User: The target is a polyisoprenoid-binding protein from Solirubrobacterales: MSTATTPITGTWTIDAVHSSVGFSVKHIVSRFRAGFEQVEGSFDADAGVLVGRAPVESIDVTQPDFRGHLLSPDFFDVANHPTIDFVSRELTLSPDGTATATGELTLLGVTKPVVATGEYTETTEGPAGTIFGLELEAKVDRHDFGLSWNMEAPGGRKVVGDEVTITVSLELLQQA

The starting design is an 80-residue minibinder: GVEELFERYFEEYLKSEEARGNKKLAKRLFKELMKNLKKDVLKILKESKSEEDKKEAIQMYKYFKFARMVFLDQLPKDHQ

Co-folded model of the target and the binder:
Amino acid sequence: MSTATTPITGTWTIDAVHSSVGFSVKHIVSRFRAGFEQVEGSFDADAGVLVGRAPVESIDVTQPDFRGHLLSPDFFDVANHPTIDFVSRELTLSPDGTATATGELTLLGVTKPVVATGEYTETTEGPAGTIFGLELEAKVDRHDFGLSWNMEAPGGRKVVGDEVTITVSLELLQQA
Amino acid sequence: GVEELFERYFEEYLKSEEARGNKKLAKRLFKELMKNLKKDVLKILKESKSEEDKKEAIQMYKYFKFARMVFLDQLPKDHQ
């Protein structure tokens, strides 16, 4: 009877079907939440290098006017900046199940350092091979990337807050 | 002025947000807000002599139109 799990070493591929990147931002008195579902990339566990890319067009907002606004030059500007990209400089999977990553986020063509923290799972066997889960959260100021759209009411109330919470949920499949 | 009118509609908006747990009620409240808001905005555009009030009325309408788009997108889905 084997009790050993496969160590997280070597190269892993993001399973786009079971992976997502989400964000939330304050909207008036509540939070607006949306996600990107076609996340691609890889993780080199030996080097601690995670490379991820989310197509802006994969945003899960379906109402046409709102989707059009988010994809427009006022917001994500998909025609000029079709992807959101991340590359870690360091990613540590600690024995207690926590994960930390430092790296660079590129949004609207602007690249800025970002710190993400979260958790990972032990490996398990799935239909396509050995997998594990990695969940990370980061907070950024959207103005640092030039995403400064807002709307003011008479009297000065604004619609959108400054801080964006990014939540990453990855399923990673072992490469041969 | 238009600022005071905005604040009255903002109170109605908060009622819609508080009602999110009752999706049918929340949608109805927001629909009534937009109906009454449109009437008030059109009246200002037609009757006001102040170009500033007309600009603010449009601004107010866009604010709540945008708020409604986000509100509807973020309601829980029905699965029954």
């Amino acid at each position: 009877m084997s009790t050993a799990t496969t160590p997280i070493t070597g190269t892993w591929t993001i399973d786009a079907v079971h992976s997502s990147v989400g964000f939330s931002v304050k909207h008036i008195v509540s939070r607006f939440r949306a996600g990107f579902e076609q996340v691609e990339g890889s993780f080199d566990a030996d080097a601690g290098v995670l490379v991820g890319r989310a197509p802006v067009e994969s945003i899960d907002v379906t109402q046409p006017d709102f989707r059009g606004h988010l994809l427009s030059p006022d917001f994500f500007d998909v025609a000029n900046h079709p992807t959101i990209d991340f590359v870690s400089r360091e990613l540590t999977l600690s024995p207690d199940g926590t994960a930390t990553a430092t790296g660079e986020l590129t949004l609207l063509g602007v690249t800025k350092p970002v710190v993400a923290t979260g958790e990972y799972t032990e490996t398990t066997e799935g239909p396509a091979g050995t997998i594990f889960g990695l969940e990370l959260e980061a907070k950024v100021d959207r103005h640092d990337f030039g995403l400064s759209w807002n709307m003011e009411a008479p009297g000065g109330r604004k619609v959108v807050g400054d801080e964006v919470t990014i939540t990453v949920s990855l399923e990673l499949l072992q490469q041969a | 002025g238009v600022e005071e009118l905005f604040e009255r509609y903002f109170e109605e908006y908060l009622k819609s947000e508080e009602a999110r747990g009752n999706k049918k009620l929340a949608k109805r409240l927001f629909k009534e807000l937009m109906k009454n808001l449109k009437k008030d905005v059109l009246k200002i555009l037609k009757e006001s002599k102040s170009e500033e009030d007309k600009k603010e009325a449009i601004q107010m309408y866009k604010y709540f139109k945008f708020a409604r788009m986000v509100f509807l997108d973020q309601l829980p889905k029905d699965h029954q």

Where do they meet?

Reply: Binder helices 1 and 3 lie against the target's loop at Ile28 and Val29 and its stretch from Trp149 to Val159. Helix 3 continues across target His27, Phe32, Arg33 and Phe66. All structures and outcomes here come from computation, and no affinity is measured. Each step mutates the reference, the best binder so far.

User: Tag Lys27→Glu/Glu56→Lys as better, worse or a tie.

Reply: A predicted tie, so the reference stays. Binder position 27, in helix 2, makes no lasting contact either way. In helix 3, Lys56 rests on target Pro154 as glutamate does, suggesting that charge matters little there.

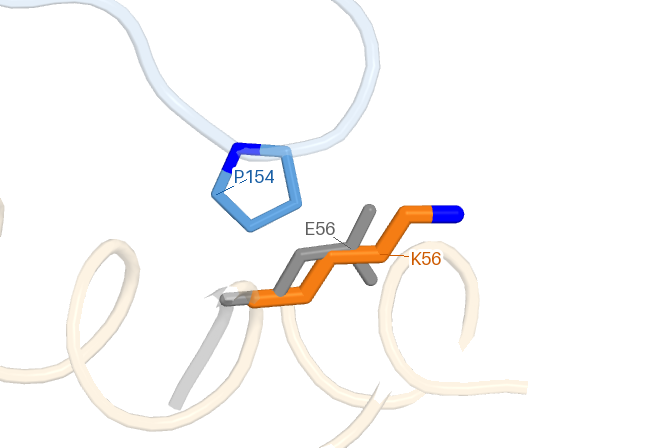
Glu56→Lys beside target Pro154, with the old side chain gray, the new one orange and target residues blue. In every panel, a dashed line is a polar contact in that particular model; some don't hold up in repeat predictions, and the text doesn't count them.

User: Any binding benefit from Phe6→Leu/Glu17→Tyr/Met69→Leu?

Reply: None. It's a large predicted liability, with no reliable binding arrangement. In the reference, binder Phe6 lies against target Ala153, Pro154 and Arg157, Met69 meets target Asp65 and Phe66, and Glu17 grazes target Ser30. Leucine may cover less than the ring, but any of the three could be responsible.

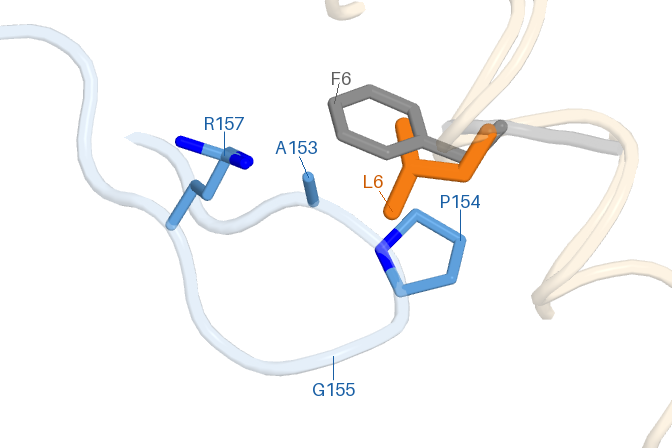
Phe6→Leu, overlaid on the earlier pose, near target Ala153, Pro154 and Arg157.

User: Is Phe66→His beneficial, detrimental or neutral?

Reply: Beneficial in the prediction, and it becomes the reference. This helix 3 residue keeps touching target Trp149, Met151 and Val159, gives up target Phe66 and His69, and turns its contact with target His27 into a hydrogen bond. A ring that also offers a polar partner probably suits this partly polar patch.

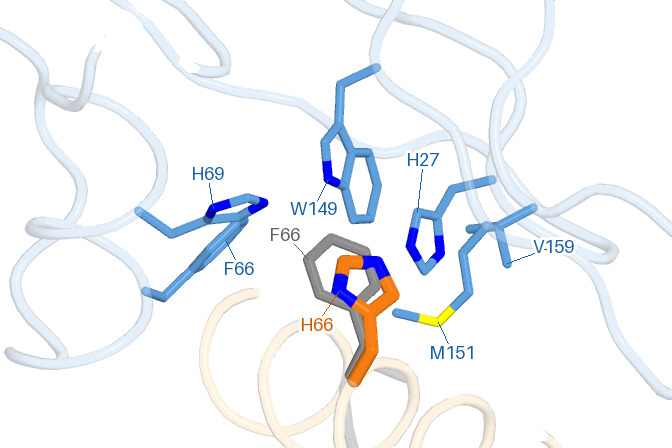
Binder Phe66→His among target His27, Trp149, Met151 and Val159.

User: Could Phe10→Tyr/Pro76→Glu weaken the interaction?

Reply: Unlikely; it is predicted to strengthen it, and both mutations carry forward. Binder Tyr10 keeps target Ile28 and Arg157 but loses Val29, while position 76 stays off the target. Next door, binder Lys77 gains hydrogen bonds to the backbones of target Arg33 and Asp60. Removing proline may let the end of helix 3 settle, though neither mutation is tested alone.

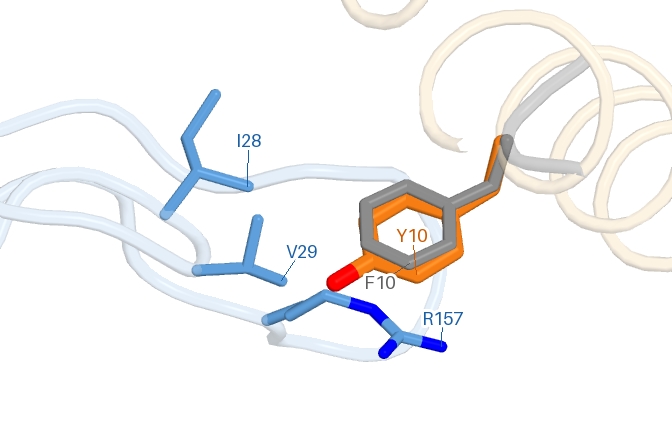
Phe10→Tyr beside target Ile28, Val29 and Arg157.

User: Does Glu18→Gly leave binding intact?

Reply: Yes, predicted binding is essentially untouched, and the reference stands. Neither residue at this helix 1 position holds on to the target.

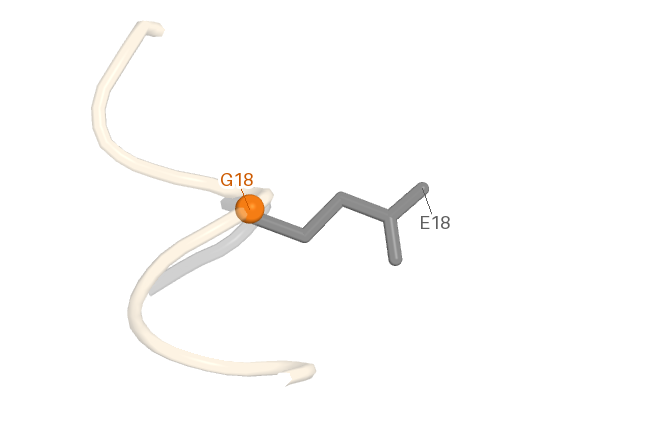
Glu18→Gly, with no target residue near enough to draw.

User: Better, worse or a tie for Glu3→Leu/Ser16→Ala?

Reply: A computed tie, so neither is kept. Binder Leu3 only brushes target Pro154 and Gly155, where glutamate sits more firmly, and position 16 has no regular partner before or after.

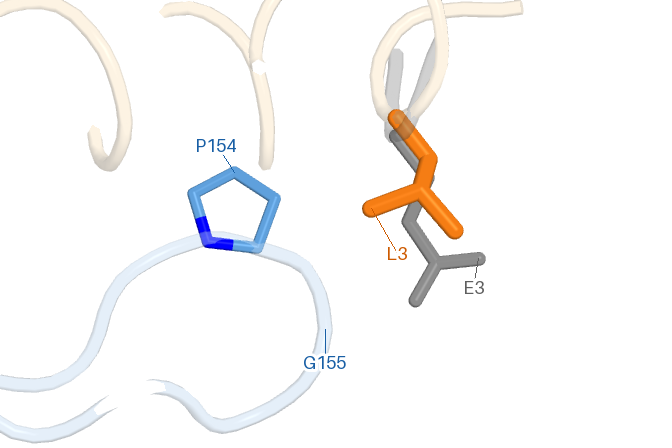
Glu3→Leu near target Pro154 and Gly155.

User: Does binding gain from Glu17→Gln/Gln59→Leu/Ala67→Pro?

Reply: No, it is predicted to suffer badly, and no dependable pose emerges. Binder Gln59 hydrogen-bonds to the backbone of target Glu152 and Ala153, which leucine's side chain cannot do. Proline at 67 could distort helix 3, and Glu17's contact with target Val29 is also at stake. These effects can't be separated.

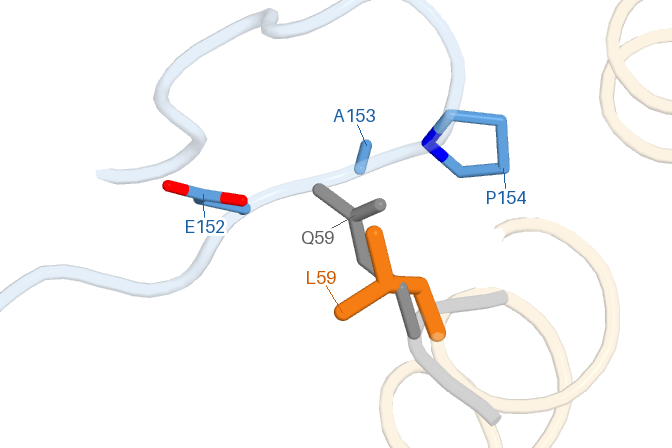
Gln59→Leu with target Glu152, Ala153 and Pro154.

User: Choose a label for Glu3→Tyr/Glu17→Thr/Lys77→Ile.

Reply: Strongly detrimental, as modelled. Binder Tyr3 preserves the contacts with target Pro154 and Gly155, but Thr17 loses target Val29. Ile77 merely skims target Arg33, forfeiting lysine's backbone hydrogen bonds and its salt bridge to target Asp60. That polar loss is a plausible cause, though it isn't isolated.

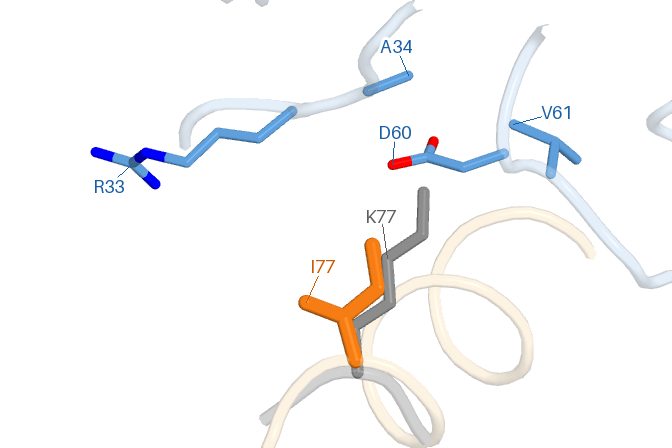
Lys77→Ile near target Arg33, Asp60 and Val61.

User: Might Lys62→Leu/His66→Gln weaken the interaction?

Reply: Yes, a large weakening is predicted. Binder Leu62 still meets target Met151. Gln66 touches target Val159 but loses the His27 hydrogen bond and the Trp149 and Met151 contacts, and binder Gln59 loses its backbone bonds. Polarity without a ring may be insufficient at 66.

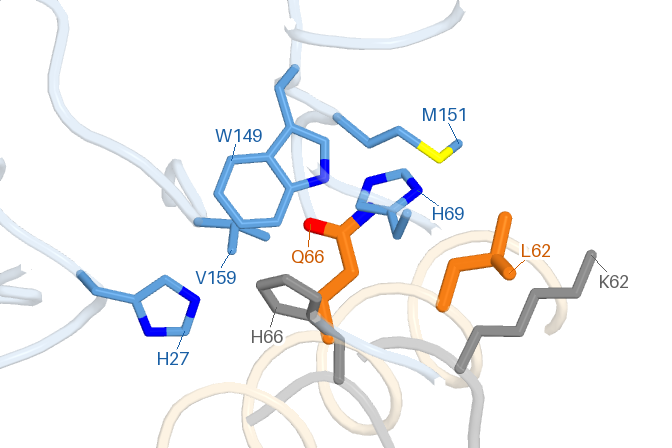
His66→Gln and Lys62→Leu near target His27, Trp149, Met151 and Val159.

User: Does binding survive Glu7→Leu/Tyr63→Asp/Asp73→Gly?

Reply: No, the prediction is severely impaired, with no trustworthy placement of the binder. Leu7 cannot keep glutamate's salt bridge to target Arg157. Asp63 puts a charge where tyrosine covers the nonpolar target residues Ile28, Ala153 and Val159. Gly73 removes a side chain resting on target Val61 and Phe66. Each could contribute.

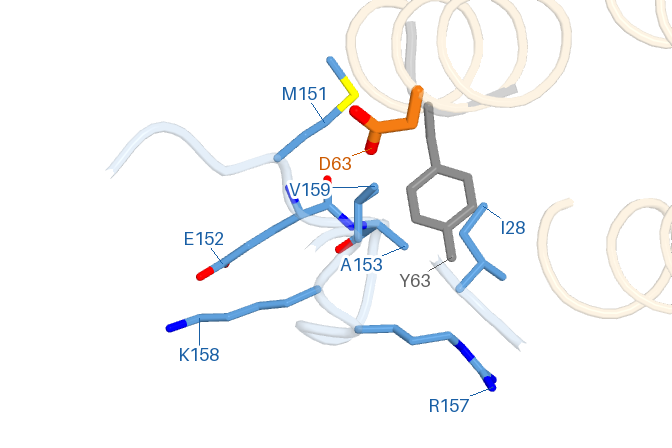
Tyr63→Asp, overlaid on the earlier pose, near target Ile28, Ala153 and Val159.

User: How would you tag Glu3→Arg/Lys62→Leu?

Reply: As a predicted tie, leaving the reference in place. Binder Arg3 retains target Pro154 and Gly155, while Leu62 now barely reaches target Met151. Since Leu62 is tolerated here, His66→Gln looks the likelier cause of that earlier drop.

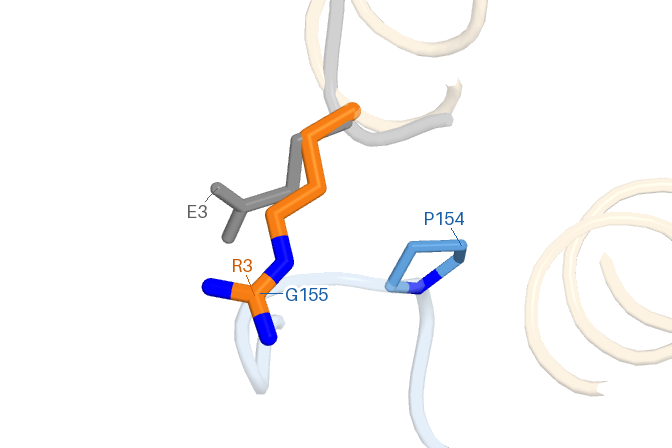
Glu3→Arg beside target Pro154 and Gly155.

User: Any benefit from Gln74→Glu?

Reply: None; alone, it is a major predicted liability. This helix 3 residue still touches target Phe32 but loses target Arg33, including a hydrogen bond to its backbone. Glutamine's amide can donate a hydrogen bond and glutamate's carboxylate cannot, which may explain why a similar shape isn't enough.

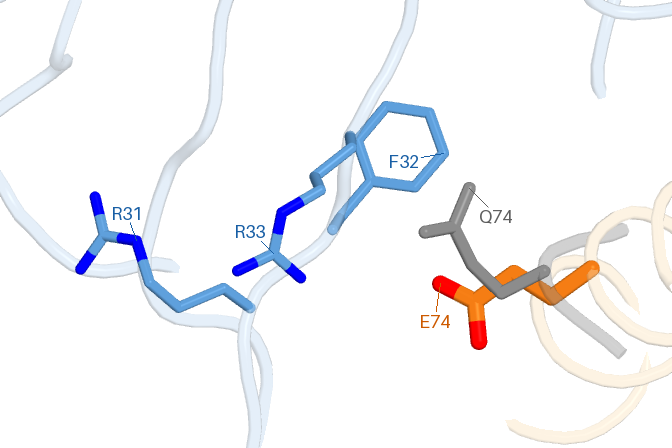
Gln74→Glu beside target Arg31, Phe32 and Arg33.

User: Which label fits Glu3→Asn/Tyr13→Asp/His66→Phe?

Reply: Detrimental, by a wide computed margin. Binder Asn3 hardly touches target Pro154 and Gly155, and Asp13 only grazes target Ile28, where tyrosine sits snugly. Binder Phe66 regains its broad contacts but cannot hydrogen-bond to target His27. That undoes an earlier gain, and uncovering Ile28 may add to the cost.

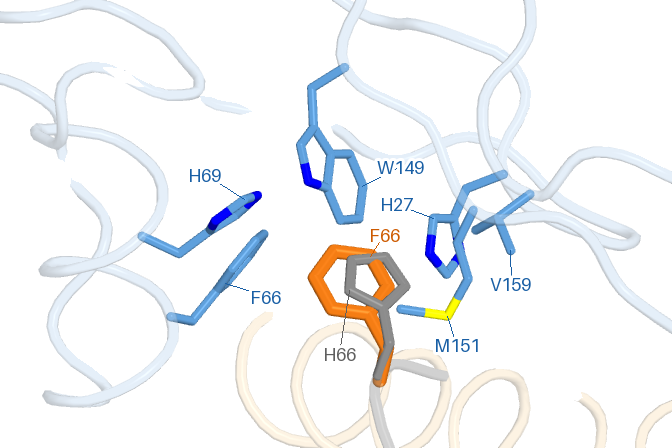
Binder His66→Phe among target His27, Phe66, His69 and Trp149.

User: Could Glu56→Arg/Gln74→Glu loosen the complex?

Reply: Yes, it is expected to weaken it greatly. Binder Arg56 stays on target Pro154. Glu74 again loses target Arg33, and binder Lys77 loses its bond to the backbone of target Asp60. Gln74→Glu does comparable harm alone, so it probably accounts for this.

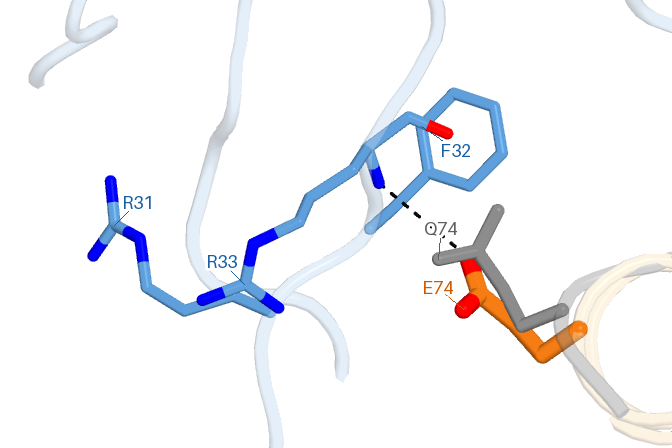
Gln74→Glu with target Arg31, Phe32 and Arg33.

User: Does Ala67→Met leave binding intact?

Reply: No, it sharply impairs predicted binding. In helix 3, alanine just brushes target His27 and Ile28. Methionine presses on Ile28, but binder Glu17 loses target Val29 and Glu56 loses target Pro154. The larger side chain may wedge the two proteins apart.

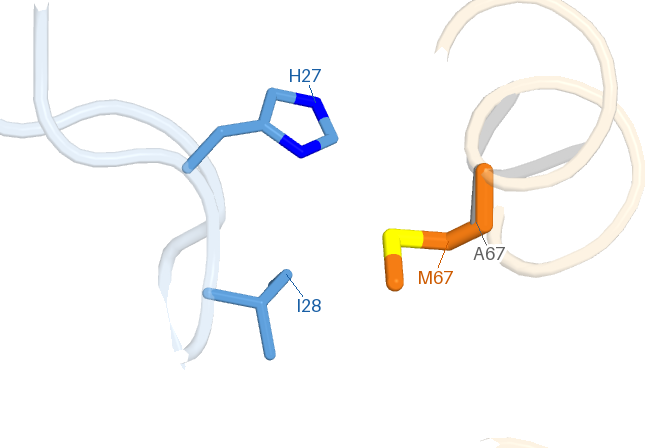
Ala67→Met near target His27 and Ile28.

User: Is Ala26→Gly better, worse or a tie?

Reply: A tie in the prediction, so it isn't adopted. This helix 2 position stays clear of the target. Binder Arg20 picks up a hydrogen bond to target Ser30, without evident benefit.

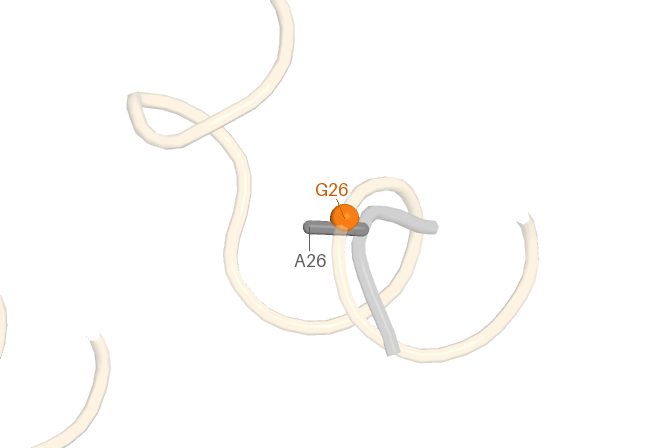
Ala26→Gly, with no target residue within drawing range.

User: Any binding benefit from Glu3→Leu/Leu14→Ile/Lys43→Arg?

Reply: Yes, a predicted benefit, and this becomes the reference. Binder Leu3 keeps target Pro154 but drops Gly155. Ile14 eases away from target Val29, which binder Tyr10 now reaches, and position 43 in helix 2 remains out of contact. These shifts don't clearly explain the gain, and no single mutation can be credited.

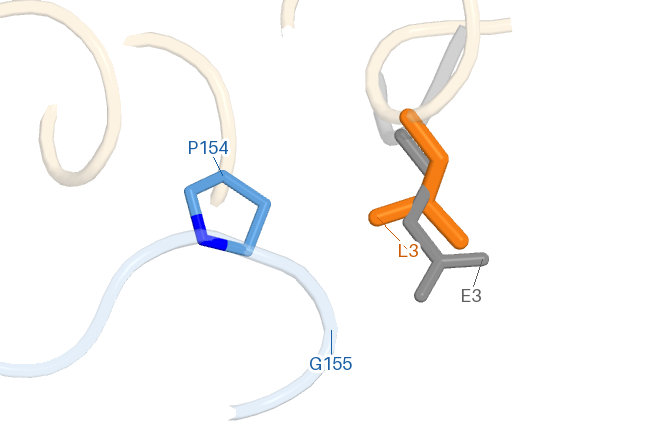
Glu3→Leu beside target Pro154 and Gly155.

User: Which design comes out best overall?

Reply: That last one, which is predicted to bind far better than the start, with a confidently modelled interface. It carries Glu3→Leu/Phe10→Tyr/Leu14→Ile/Lys43→Arg/Phe66→His/Pro76→Glu.

Its sequence is: GVLELFERYYEEYIKSEEARGNKKLAKRLFKELMKNLKKDVLRILKESKSEEDKKEAIQMYKYFKHARMVFLDQLEKDHQ

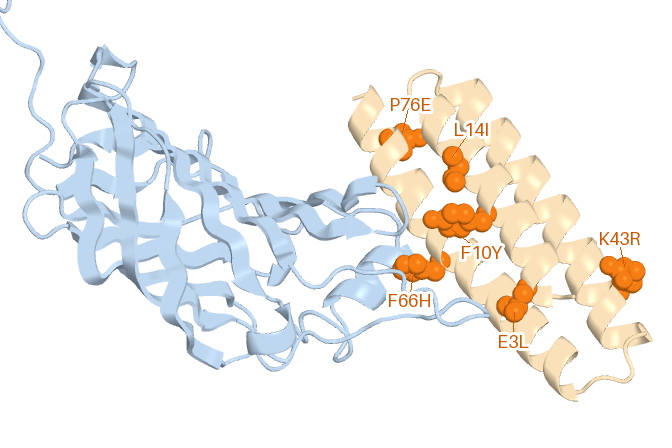
The final complex, with the target pale blue, the binder pale orange and side chains that differ from the start as orange spheres.

User: What does this target want from a binder?

Reply: The predictions favor nonpolar coverage held in place by well-positioned polar groups. Single mutations give the clearest evidence, all in binder helix 3: histidine at 66 to bond with target His27, glutamine at 74 for the backbone of target Arg33, and a small residue at 67.

With less certainty, they favor aromatic rings at binder positions 6, 10, 13 and 63, covering target Ile28 and the Ala153 to Val159 stretch. They also favor keeping Gln59 for that loop's backbone, Glu7 opposite target Arg157 and Lys77 opposite target Asp60. Binder positions 3, 18, 26, 56 and 62 appear more forgiving.

Avoid bulk at 67 and glutamate at 74, and be wary of proline within helix 3, acids replacing the interface rings, and nonpolar replacements for the hydrogen-bonding side chains.